# Nanobody substitutions against the toxin RelE

The target is the addiction module toxin RelE from the Patescibacteria group.

Target sequence: MQYVFKGNSVKEFSKLHKKAQSQIKQKLDFYMSAQSPLDFAEHLTDFELGEYRFRIGDYRVAFDVENNTVKILKVGHRKDVYK

Starting nanobody, numbered sequentially along the chain: QVQLVETGGGLVQTGGSLRLSCKASGRTSGISATGWFRQAPGKERDFVAKITGILGFITYADSVKGRFTISRDNASNMVYLLMNNLKPEDTAVYYCAASTEYYLSSTSPEAFAYWGQGTQVTVSS

This is the structural model for those sequences.
């Protein structure tokens, strides 16, 4: 499975500290290499943020899945993503 | 449109070095990553290295780590591939490629929208 940043999410990611960027990248790469990447995700009931979410420490990555690709819609610290 | 032009290919002895250059022109502000692929006769196009712009990540194929170095000069819209300690198995056509989507870790050719015409690298034994 692959992942791609869509919309404003790449700008959100670029503003995170380098350590946070590295932690998120490492986890996303790990999830995408797993047999069932969506087993690490929560299915969201509020579709405003997307269908799914990864929780990576204090960070949240909201996404949709399309054509076997994780399409990241929002990324940030848990207090910022839900404002 | 984006145009990519590779230079710097040629014939080199085993253990030698070459530096490939890729110049981007046209609407270059939309480029999210630039990379290098290579294709040996009868083989598929293989990933070599890429560098992302805004995100600053560099990725190498395992077969070239420690030998090849990718770098970027944004002022000139140039991306370079310094190839050291070349081996006969590095013989291929090398392609510069550019992405407009923000794939962080993808090394698939399908993630790249624009391609150069290629430059031949031949490593003799």
């Amino acid at each position: 499975m692959q992942y791609v940043f869509k919309g404003n999410s790449v700008k959100e990611f670029s503003k995170l500290h380098k350590k946070a960027q590295s932690q998120i990248k490492q986890k996303l790469d790990f999830y995408m290499s797993a047999q069932s990447p969506l087993d690490f995700a929560e299915h969201l009931t509020d579709f405003e943020l997307g269908e799914y979410r990864f929780r990576i420490g204090d960070y949240r990555v909201a996404f949709d899945v399309e054509n076997n690709t994780v399409k990241i819609l929002k990324v940030g610290h848990r207090k910022d993503v839900y404002k | 449109q984006v145009q990519l032009v590779e230079t710097g290919g040629g014939l080199v002895q085993t253990g030698g070095s070459l530096r490939l250059s890729c110049k981007a022109s046209g609407r270059t502000s939309g480029i999210s990553a630039t990379g290098w692929f290579r294709q040996a006769p009868g083989k598929e196009r293989d990933f070599v290295a890429k560098i992302t712009g805004i995100l600053g990540f560099i990725t190498y194929a395992d077969s070239v780590k420690g030998r090849f170095t990718i770098s970027r000069d944004n002022a000139s819209n140039m991306v370079y591939l310094l190839m050291n300690n070349l081996k006969p198995e590095d013989t291929a056509v090398y392609y510069c490629a550019a992405s407009t989507e923000y794939y962080l870790s993808s090394t698939s050719p399908e993630a790249f929208a624009y391609w150069g015409q290629g430059t031949q690298v031949t490593v003799s034994s």

Every structure and binding effect described here is computed, and none has been measured.

## Candidate 1: I54A and A111I

The binder's Ile54, in CDR2, rests against target Ser14, while its Ala111, in CDR3, has no lasting contact. Under I54A and A111I, predicted affinity moves sharply upward from the starting design, and this candidate becomes the reference.

Ala54 gives up the packing, and Ile111 only grazes target Gln2. These contacts do not explain the gain.

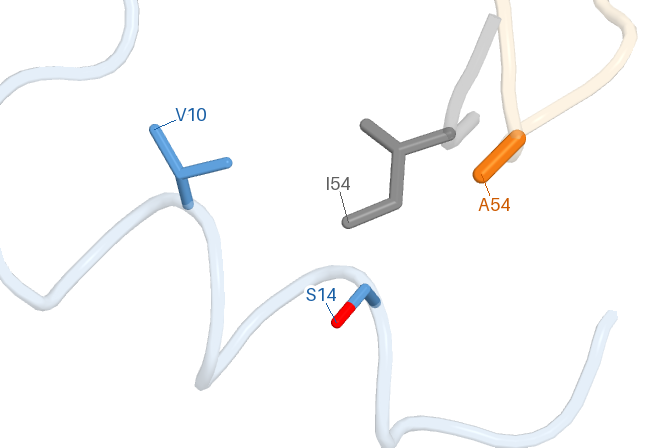
I54A near target Val10 and Ser14, with the old side chain gray, the new one orange and target residues blue. Here and below, any dashes link polar atoms that lie close in one sampled model; the text counts only contacts that most of the models share.

## Candidate 2: Y103L and S105N

In CDR3, Tyr103 lies against target Gln2 and Val4, and Ser105 hydrogen-bonds to target Tyr3 and Asp29. One would expect the Y103L/S105N variant to bind far more weakly than the reference.

No reliable complex emerges. Lost aromatic surface or disturbed hydrogen bonds could be responsible.

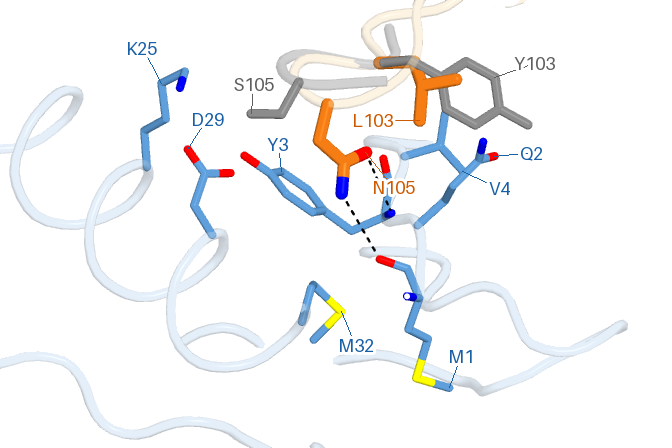
S105N and Y103L with target Gln2, Tyr3, Val4 and Asp29.

## Candidate 3: L55I, F57M and E101Q

In CDR2, Leu55 touches target Phe13 and Ser14, and Phe57 meets target Phe13, Gln21 and Lys25. CDR3's Glu101 forms a salt bridge with target Lys6. Predicted affinity for the triple variant goes down steeply.

Its placement is uncertain. Neutral glutamine cannot keep the salt bridge, but the reshaped CDR2 side chains may also contribute.

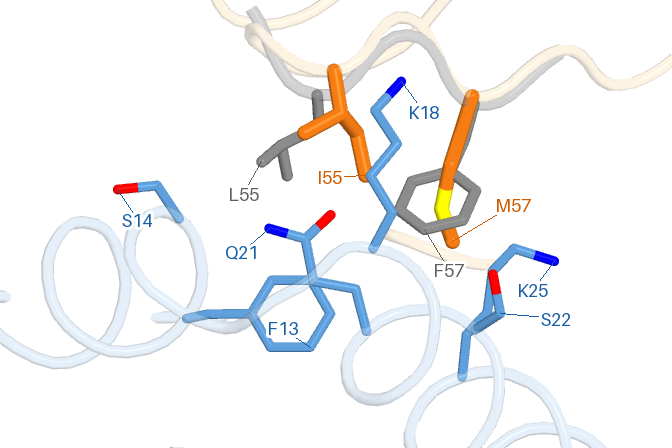
L55I and F57M, overlaid on the reference pose, near target Phe13, Ser14, Gln21 and Lys25.

## Candidate 4: S105R

The binder's Ser105 sits against target Tyr3 and hydrogen-bonds to both it and Asp29. From what the model says, S105R likely diminishes binding greatly.

The variant finds no dependable pose. Arginine might seem a natural partner for aspartate, but in this background it may be too long to replace serine's close-range bonds.

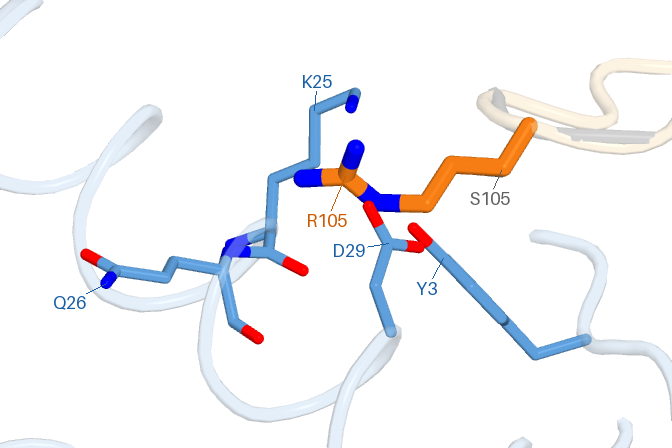
S105R, overlaid on the reference pose, near target Tyr3, Lys25 and Asp29.

## Candidate 5: Y102F, S105K and S106Y

CDR3's Tyr102 pairs backbone to backbone with target Phe5 and packs against it and Val10. Binder Ser105 bonds to target Tyr3 and Asp29, and binder Ser106 to target Gln2. Under these substitutions, computed affinity moves far downward.

The new contacts cannot be trusted. Enlarging both serines is chemically more drastic than removing tyrosine's hydroxyl, so crowding is a plausible cause.

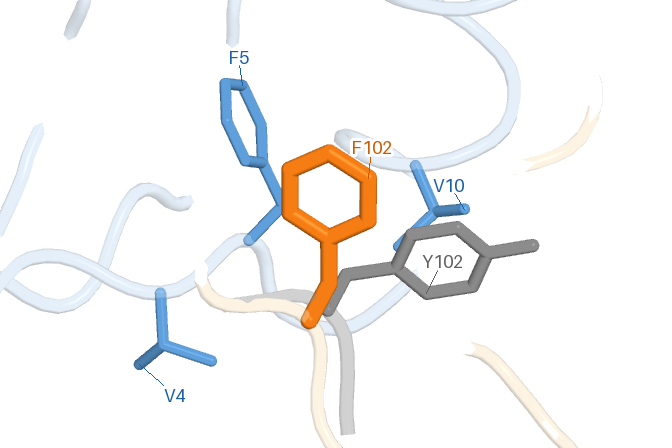
Y102F, overlaid on the reference pose, beside target Val4, Phe5 and Val10.

## Candidate 6: Y102R, S106D and I111E

Within CDR3, Tyr102 covers target Phe5 and Val10, while Ser106 bonds to target Gln2 and Ile111 brushes it. One would expect this variant to bind much less tightly than the reference.

The model cannot place it with confidence. Putting a charge on a hydrophobic patch is probably costly, although the added acids could share the blame.

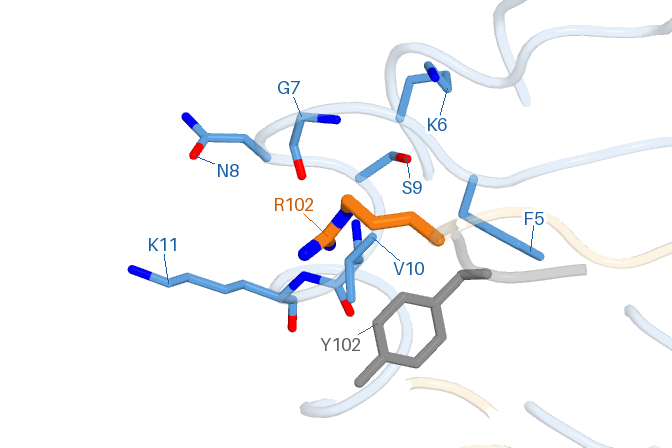
Y102R, overlaid on the reference pose, near target Phe5, Lys6 and Val10.

## Candidate 7: L55T

The binder's Leu55 leans on Phe13 and Ser14 in a target helix. Predicted affinity for the L55T variant goes up, making it the reference.

Thr55 keeps those contacts, reaches target Gln21 and adds a backbone hydrogen bond with target Lys18. A smaller, more polar side chain may let the loop settle closer to this partly polar surface.

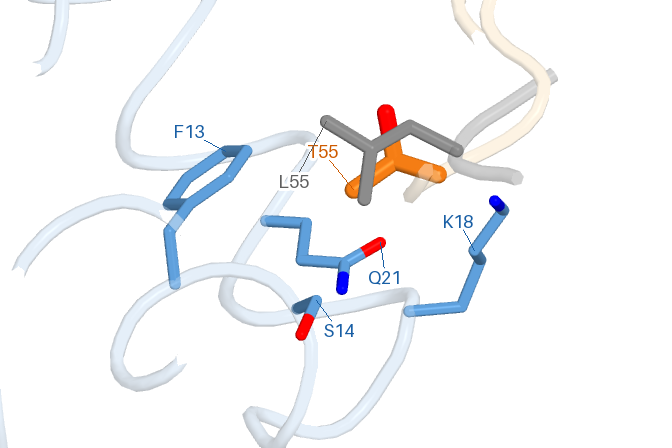
L55T among target Phe13, Ser14, Lys18 and Gln21.

## Candidate 8: F57Q

The binder's Phe57 now spans target Phe13, Gln21, Ser22 and Lys25. According to the model, F57Q likely weakens binding severely.

No convincing pose results. Even polar residues such as lysine offer carbon chains for a ring to lie on, and a flexible glutamine probably covers them poorly.

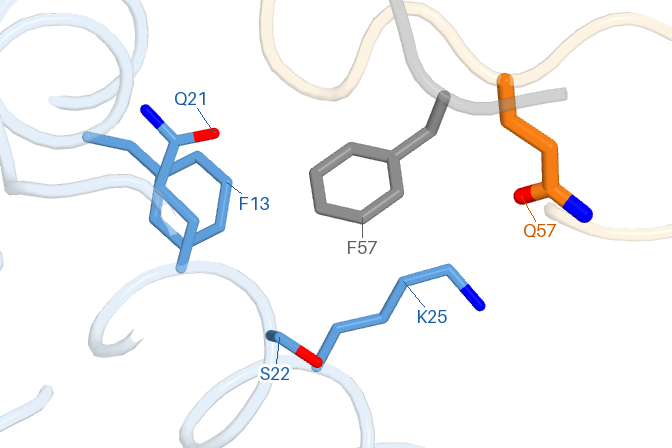
F57Q with target Phe13, Gln21, Ser22 and Lys25.

## Candidate 9: F57W, Y102F and Y103W

On the binder, Phe57 contacts target Phe13, Gln21, Ser22 and Lys25, Tyr102 contacts target Phe5 and Val10, and Tyr103 contacts target Val4. Under these aromatic exchanges, modelled affinity moves upward, and all three enter the reference.

Trp57 trades target Phe13 for Lys18 and hydrogen-bonds to Gln21. Binder Phe102 keeps the backbone bond and picks up target Phe13, while Trp103 spreads across target Gln2, Tyr3, Val4 and Thr69. Broader coverage probably helps, though no single substitution can be credited.

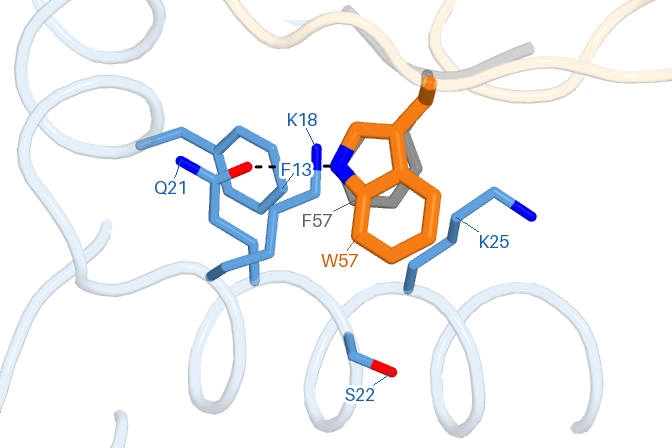
F57W with target Phe13, Lys18, Gln21, Ser22 and Lys25.

## Candidate 10: F102Y, L104F and S105A

CDR3's Leu104 nestles among target Tyr3, Phe5, Phe13 and Lys25. Nearby in the loop, Phe102 touches target Phe5, Val10 and Phe13, and Ser105 bonds to target Tyr3 and Asp29. One would expect the triple variant to bind far more weakly than the reference.

Its pose is unresolved. Alanine lacks serine's hydrogen-bonding hydroxyl, and phenylalanine may overfill leucine's site.

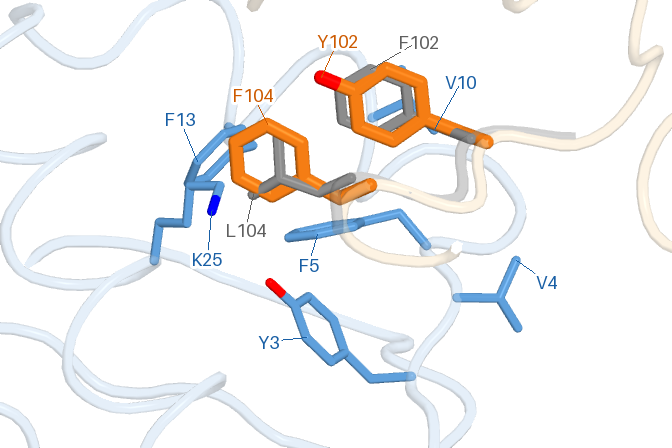
L104F and F102Y against target Tyr3, Phe5, Val10 and Phe13.

## Candidate 11: F102W, W103T and L104I

Binder Phe102 and Leu104 share target Phe5 and Phe13, while Trp103 covers target Gln2 through Val4 and Thr69. Predicted affinity for this variant drops a long way.

There is no trustworthy structure to inspect. Threonine offers much less surface than tryptophan, and its altered neighbors may fit less well despite remaining hydrophobic.

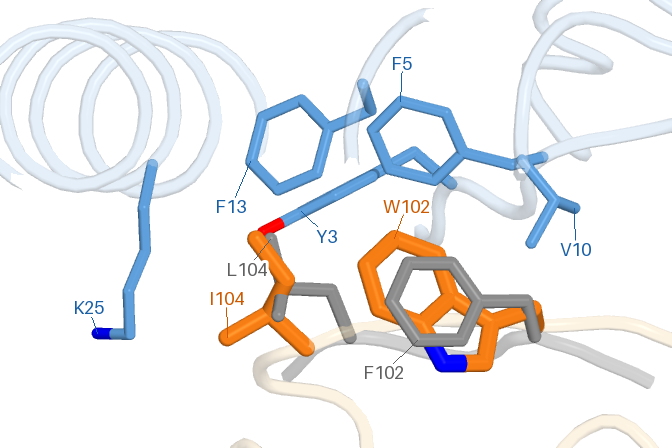
F102W and L104I against target Tyr3, Phe5, Val10 and Phe13.

## Candidate 12: G56Y, F102A and S105H

CDR2's Gly56 skims target Lys18. In CDR3, Phe102 covers target Phe5, Val10 and Phe13, and Ser105 bonds to target Tyr3 and Asp29. The model suggests that these substitutions greatly diminish binding.

It settles on no clear arrangement. Removing the ring at 102 probably sacrifices packing, and bulk at 56 or 105 may compound the loss.

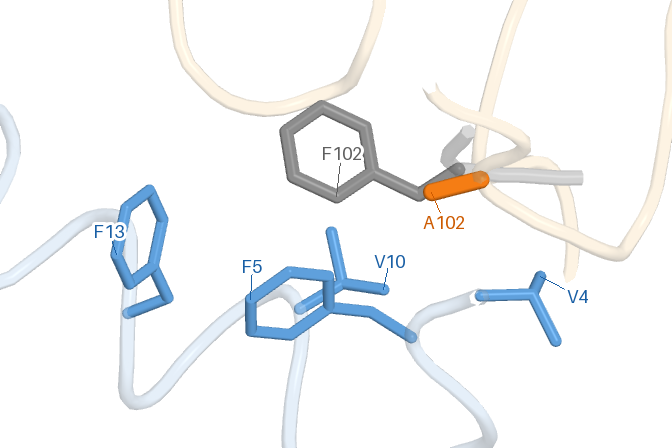
F102A beside target Val4, Phe5, Val10 and Phe13.

## Candidate 13: F102I, L104G and S108D

Binder Phe102 and Leu104 fill the patch around target Phe5 and Phe13, and CDR3's Ser108 lightly touches target Gln2. Under these substitutions, predicted affinity moves sharply downward.

Ile102 retains only packing with target Phe5, without the backbone bond. Gly104 just reaches target Tyr3, and Asp108 has no stable partner. Although binder Trp57 gains target Phe13, CDR2 loses its contact with target Ser14 and its bonds to Lys18 and Gln21, suggesting that CDR3 packing helps position both loops.

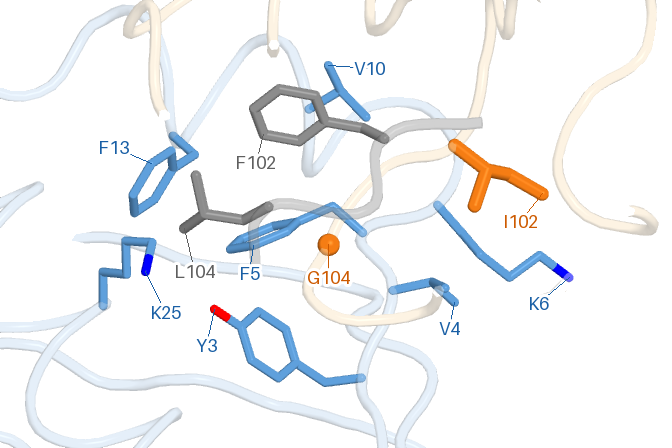
F102I and L104G with target Tyr3, Phe5, Val10 and Phe13.

## Candidate 14: L104V and S106T

Binder Leu104 touches target Tyr3, Phe5, Phe13 and Lys25, and binder Ser106 bonds to target Gln2. One would expect the L104V/S106T variant to bind much more weakly than the reference.

Thr106 preserves the bond, but Val104 no longer reaches target Phe13. The shorter side chain is therefore the likelier cause, though it is not tested alone.

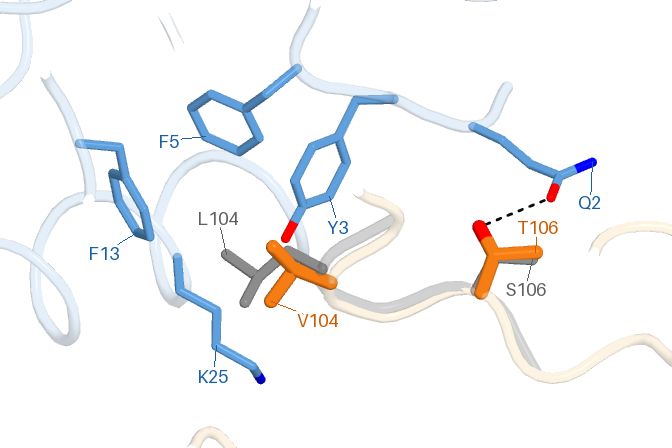
L104V and S106T with target Gln2, Tyr3, Phe5 and Phe13.

## Candidate 15: G56A, F102W and W103Y

On the binder, Gly56 grazes target Lys18, Phe102 meets target Phe5, Val10 and Phe13, and Trp103 covers target Gln2 through Val4 and Thr69. Predicted affinity for this variant falls substantially.

Trp102 keeps the same partners, whereas Tyr103 loses target Tyr3 and Thr69, and Ala56 makes no lasting contact. Reduced coverage at 103 may matter, as may the loss of glycine's backbone freedom.

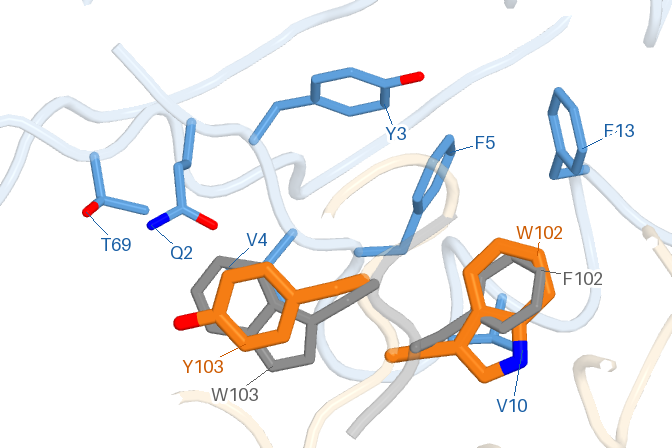
F102W and W103Y with target Tyr3, Val4, Phe5, Phe13 and Thr69.

## Candidate 16: T55D and L104Y

Binder Thr55 touches target Phe13 and Ser14 and has a backbone bond with Lys18. Binder Leu104 sits among target Tyr3, Phe5, Phe13 and Lys25. From what the model says, this pair likely reduces binding by a wide margin.

The bound geometry is uncertain. Tyrosine may be too large for leucine's site, and aspartate would bring charge close to target Phe13.

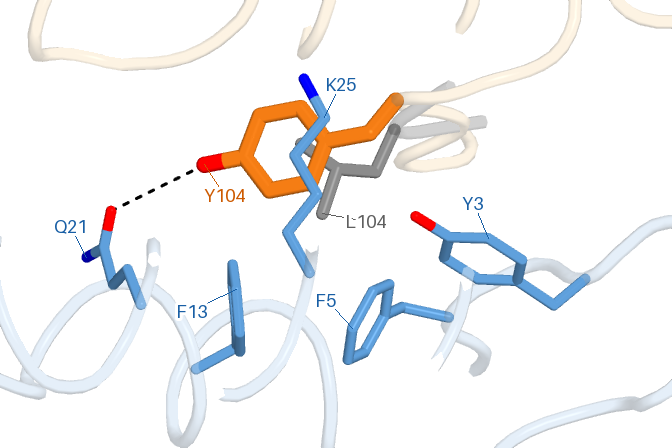
L104Y among target Tyr3, Phe5, Phe13 and Lys25.

## Candidate 17: A54P and S105R

Binder Ala54 now brushes target Ser14, and Ser105 still bonds to target Tyr3 and Asp29. Under A54P and S105R, computed affinity hardly moves, so the reference stays.

Pro54 packs against target Ser14. Arg105 lies along target Gln2, Tyr3 and Met32, bonding to Ser33 and the Met1 backbone. Binder Thr55 exchanges its earlier contacts for packing against target Lys18 and a bond to Gln21, and binder Ser106 adds a backbone bond with target Gln2.

The new contacts may offset those lost. Since S105R alone fares badly in candidate 4, its effect apparently depends on the surrounding sequence.

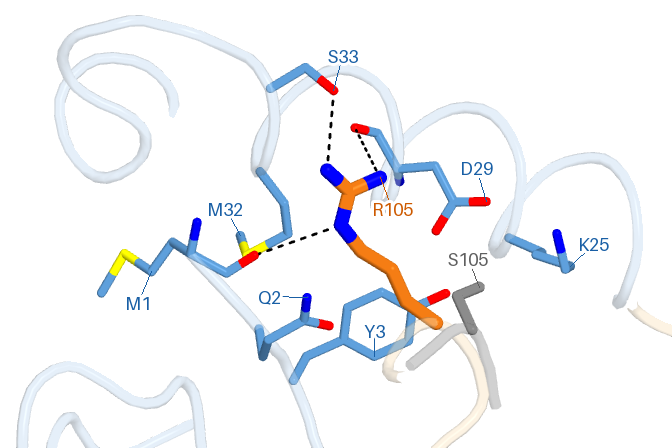
S105R with target Met1, Tyr3, Asp29, Met32 and Ser33.

## Candidate 18: A54V, T55R and S106G

On the binder, Ala54 skims target Ser14, Thr55 engages target Phe13, Ser14 and Lys18, and Ser106 bonds to target Gln2. One would expect this variant to bind about as tightly as the reference, which is retained.

Val54 has no persistent contact, Arg55 lies against the similarly charged target Lys18, and Gly106 only grazes target Gln2. These contacts look poorer and leave the even result unexplained.

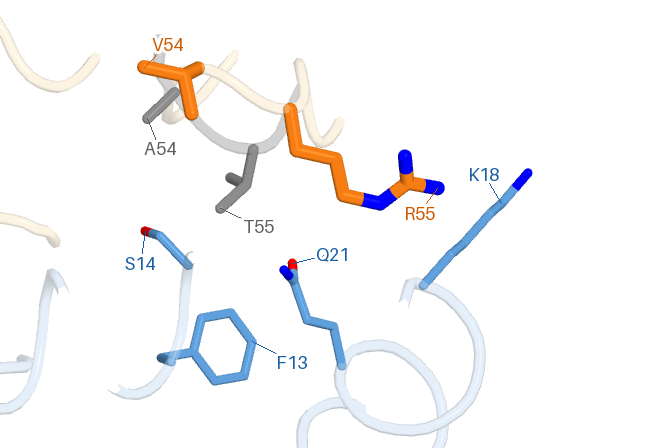
T55R and A54V near target Phe13, Ser14, Lys18 and Gln21.

## Candidate 19: W57E

The binder's Trp57 lies across target Lys18, Gln21, Ser22 and Lys25, hydrogen-bonding to Gln21. Predicted affinity for the W57E variant goes down markedly.

Glu57 keeps only packing with target Lys25 and forms no salt bridge. A complementary charge appears unable to replace the ring's broad surface.

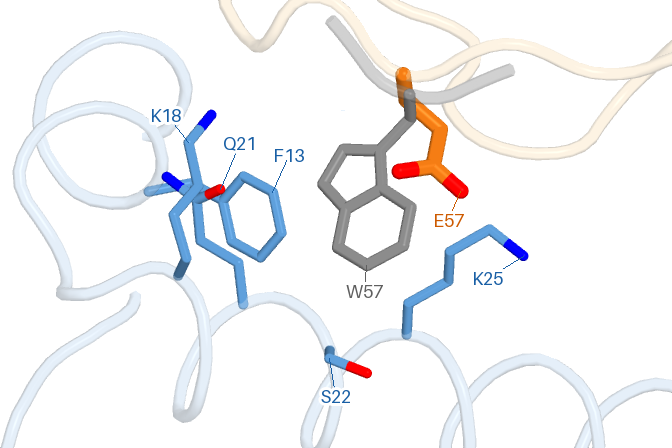
W57E with target Lys18, Gln21, Ser22 and Lys25.

## What the predictions favor against RelE

Candidate 9 is the best design overall and is predicted to bind far better than the start, with a confidently modelled interface. It carries I54A, L55T, F57W, Y102F, Y103W and A111I.

Final sequence: QVQLVETGGGLVQTGGSLRLSCKASGRTSGISATGWFRQAPGKERDFVAKITGATGWITYADSVKGRFTISRDNASNMVYLLMNNLKPEDTAVYYCAASTEFWLSSTSPEIFAYWGQGTQVTVSS

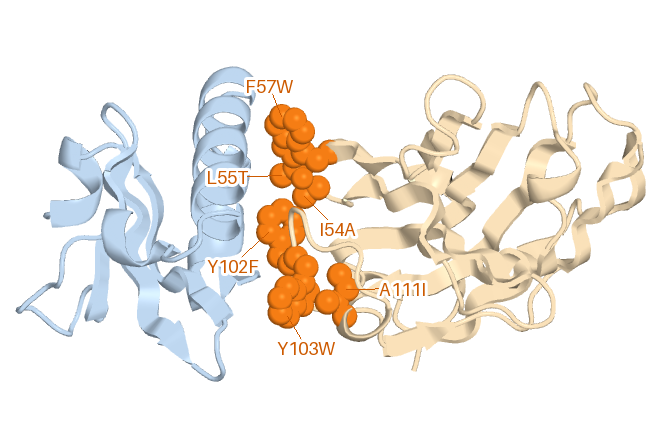
The final complex, with the target pale blue, the binder pale orange and side chains that differ from the start as orange spheres.

The predictions favor a CDR3 that pairs with the target's N-terminal strand at Phe5 and covers the adjoining hydrophobic surface. That means phenylalanine at binder position 102, a broad tryptophan at 103 and leucine at 104. Every candidate replacing Leu104 is predicted to bind far more weakly, although each also carries other substitutions.

Around this core, the favored design keeps Glu101 paired with target Lys6 and a small hydroxyl at 105 for target Tyr3 and Asp29. Binder Ser106 bonds to target Gln2 but seems more negotiable. In CDR2, the predictions favor a large aromatic at 57 and threonine over leucine at 55, while 54 appears tolerant of small nonpolar residues.

They argue against glutamine or glutamate at 57, losing the rings at 102 and 103, and resizing 104. Bulk at 105 is risky, and an opposite charge nearby on the target is not reason enough to give up close packing or existing hydrogen bonds.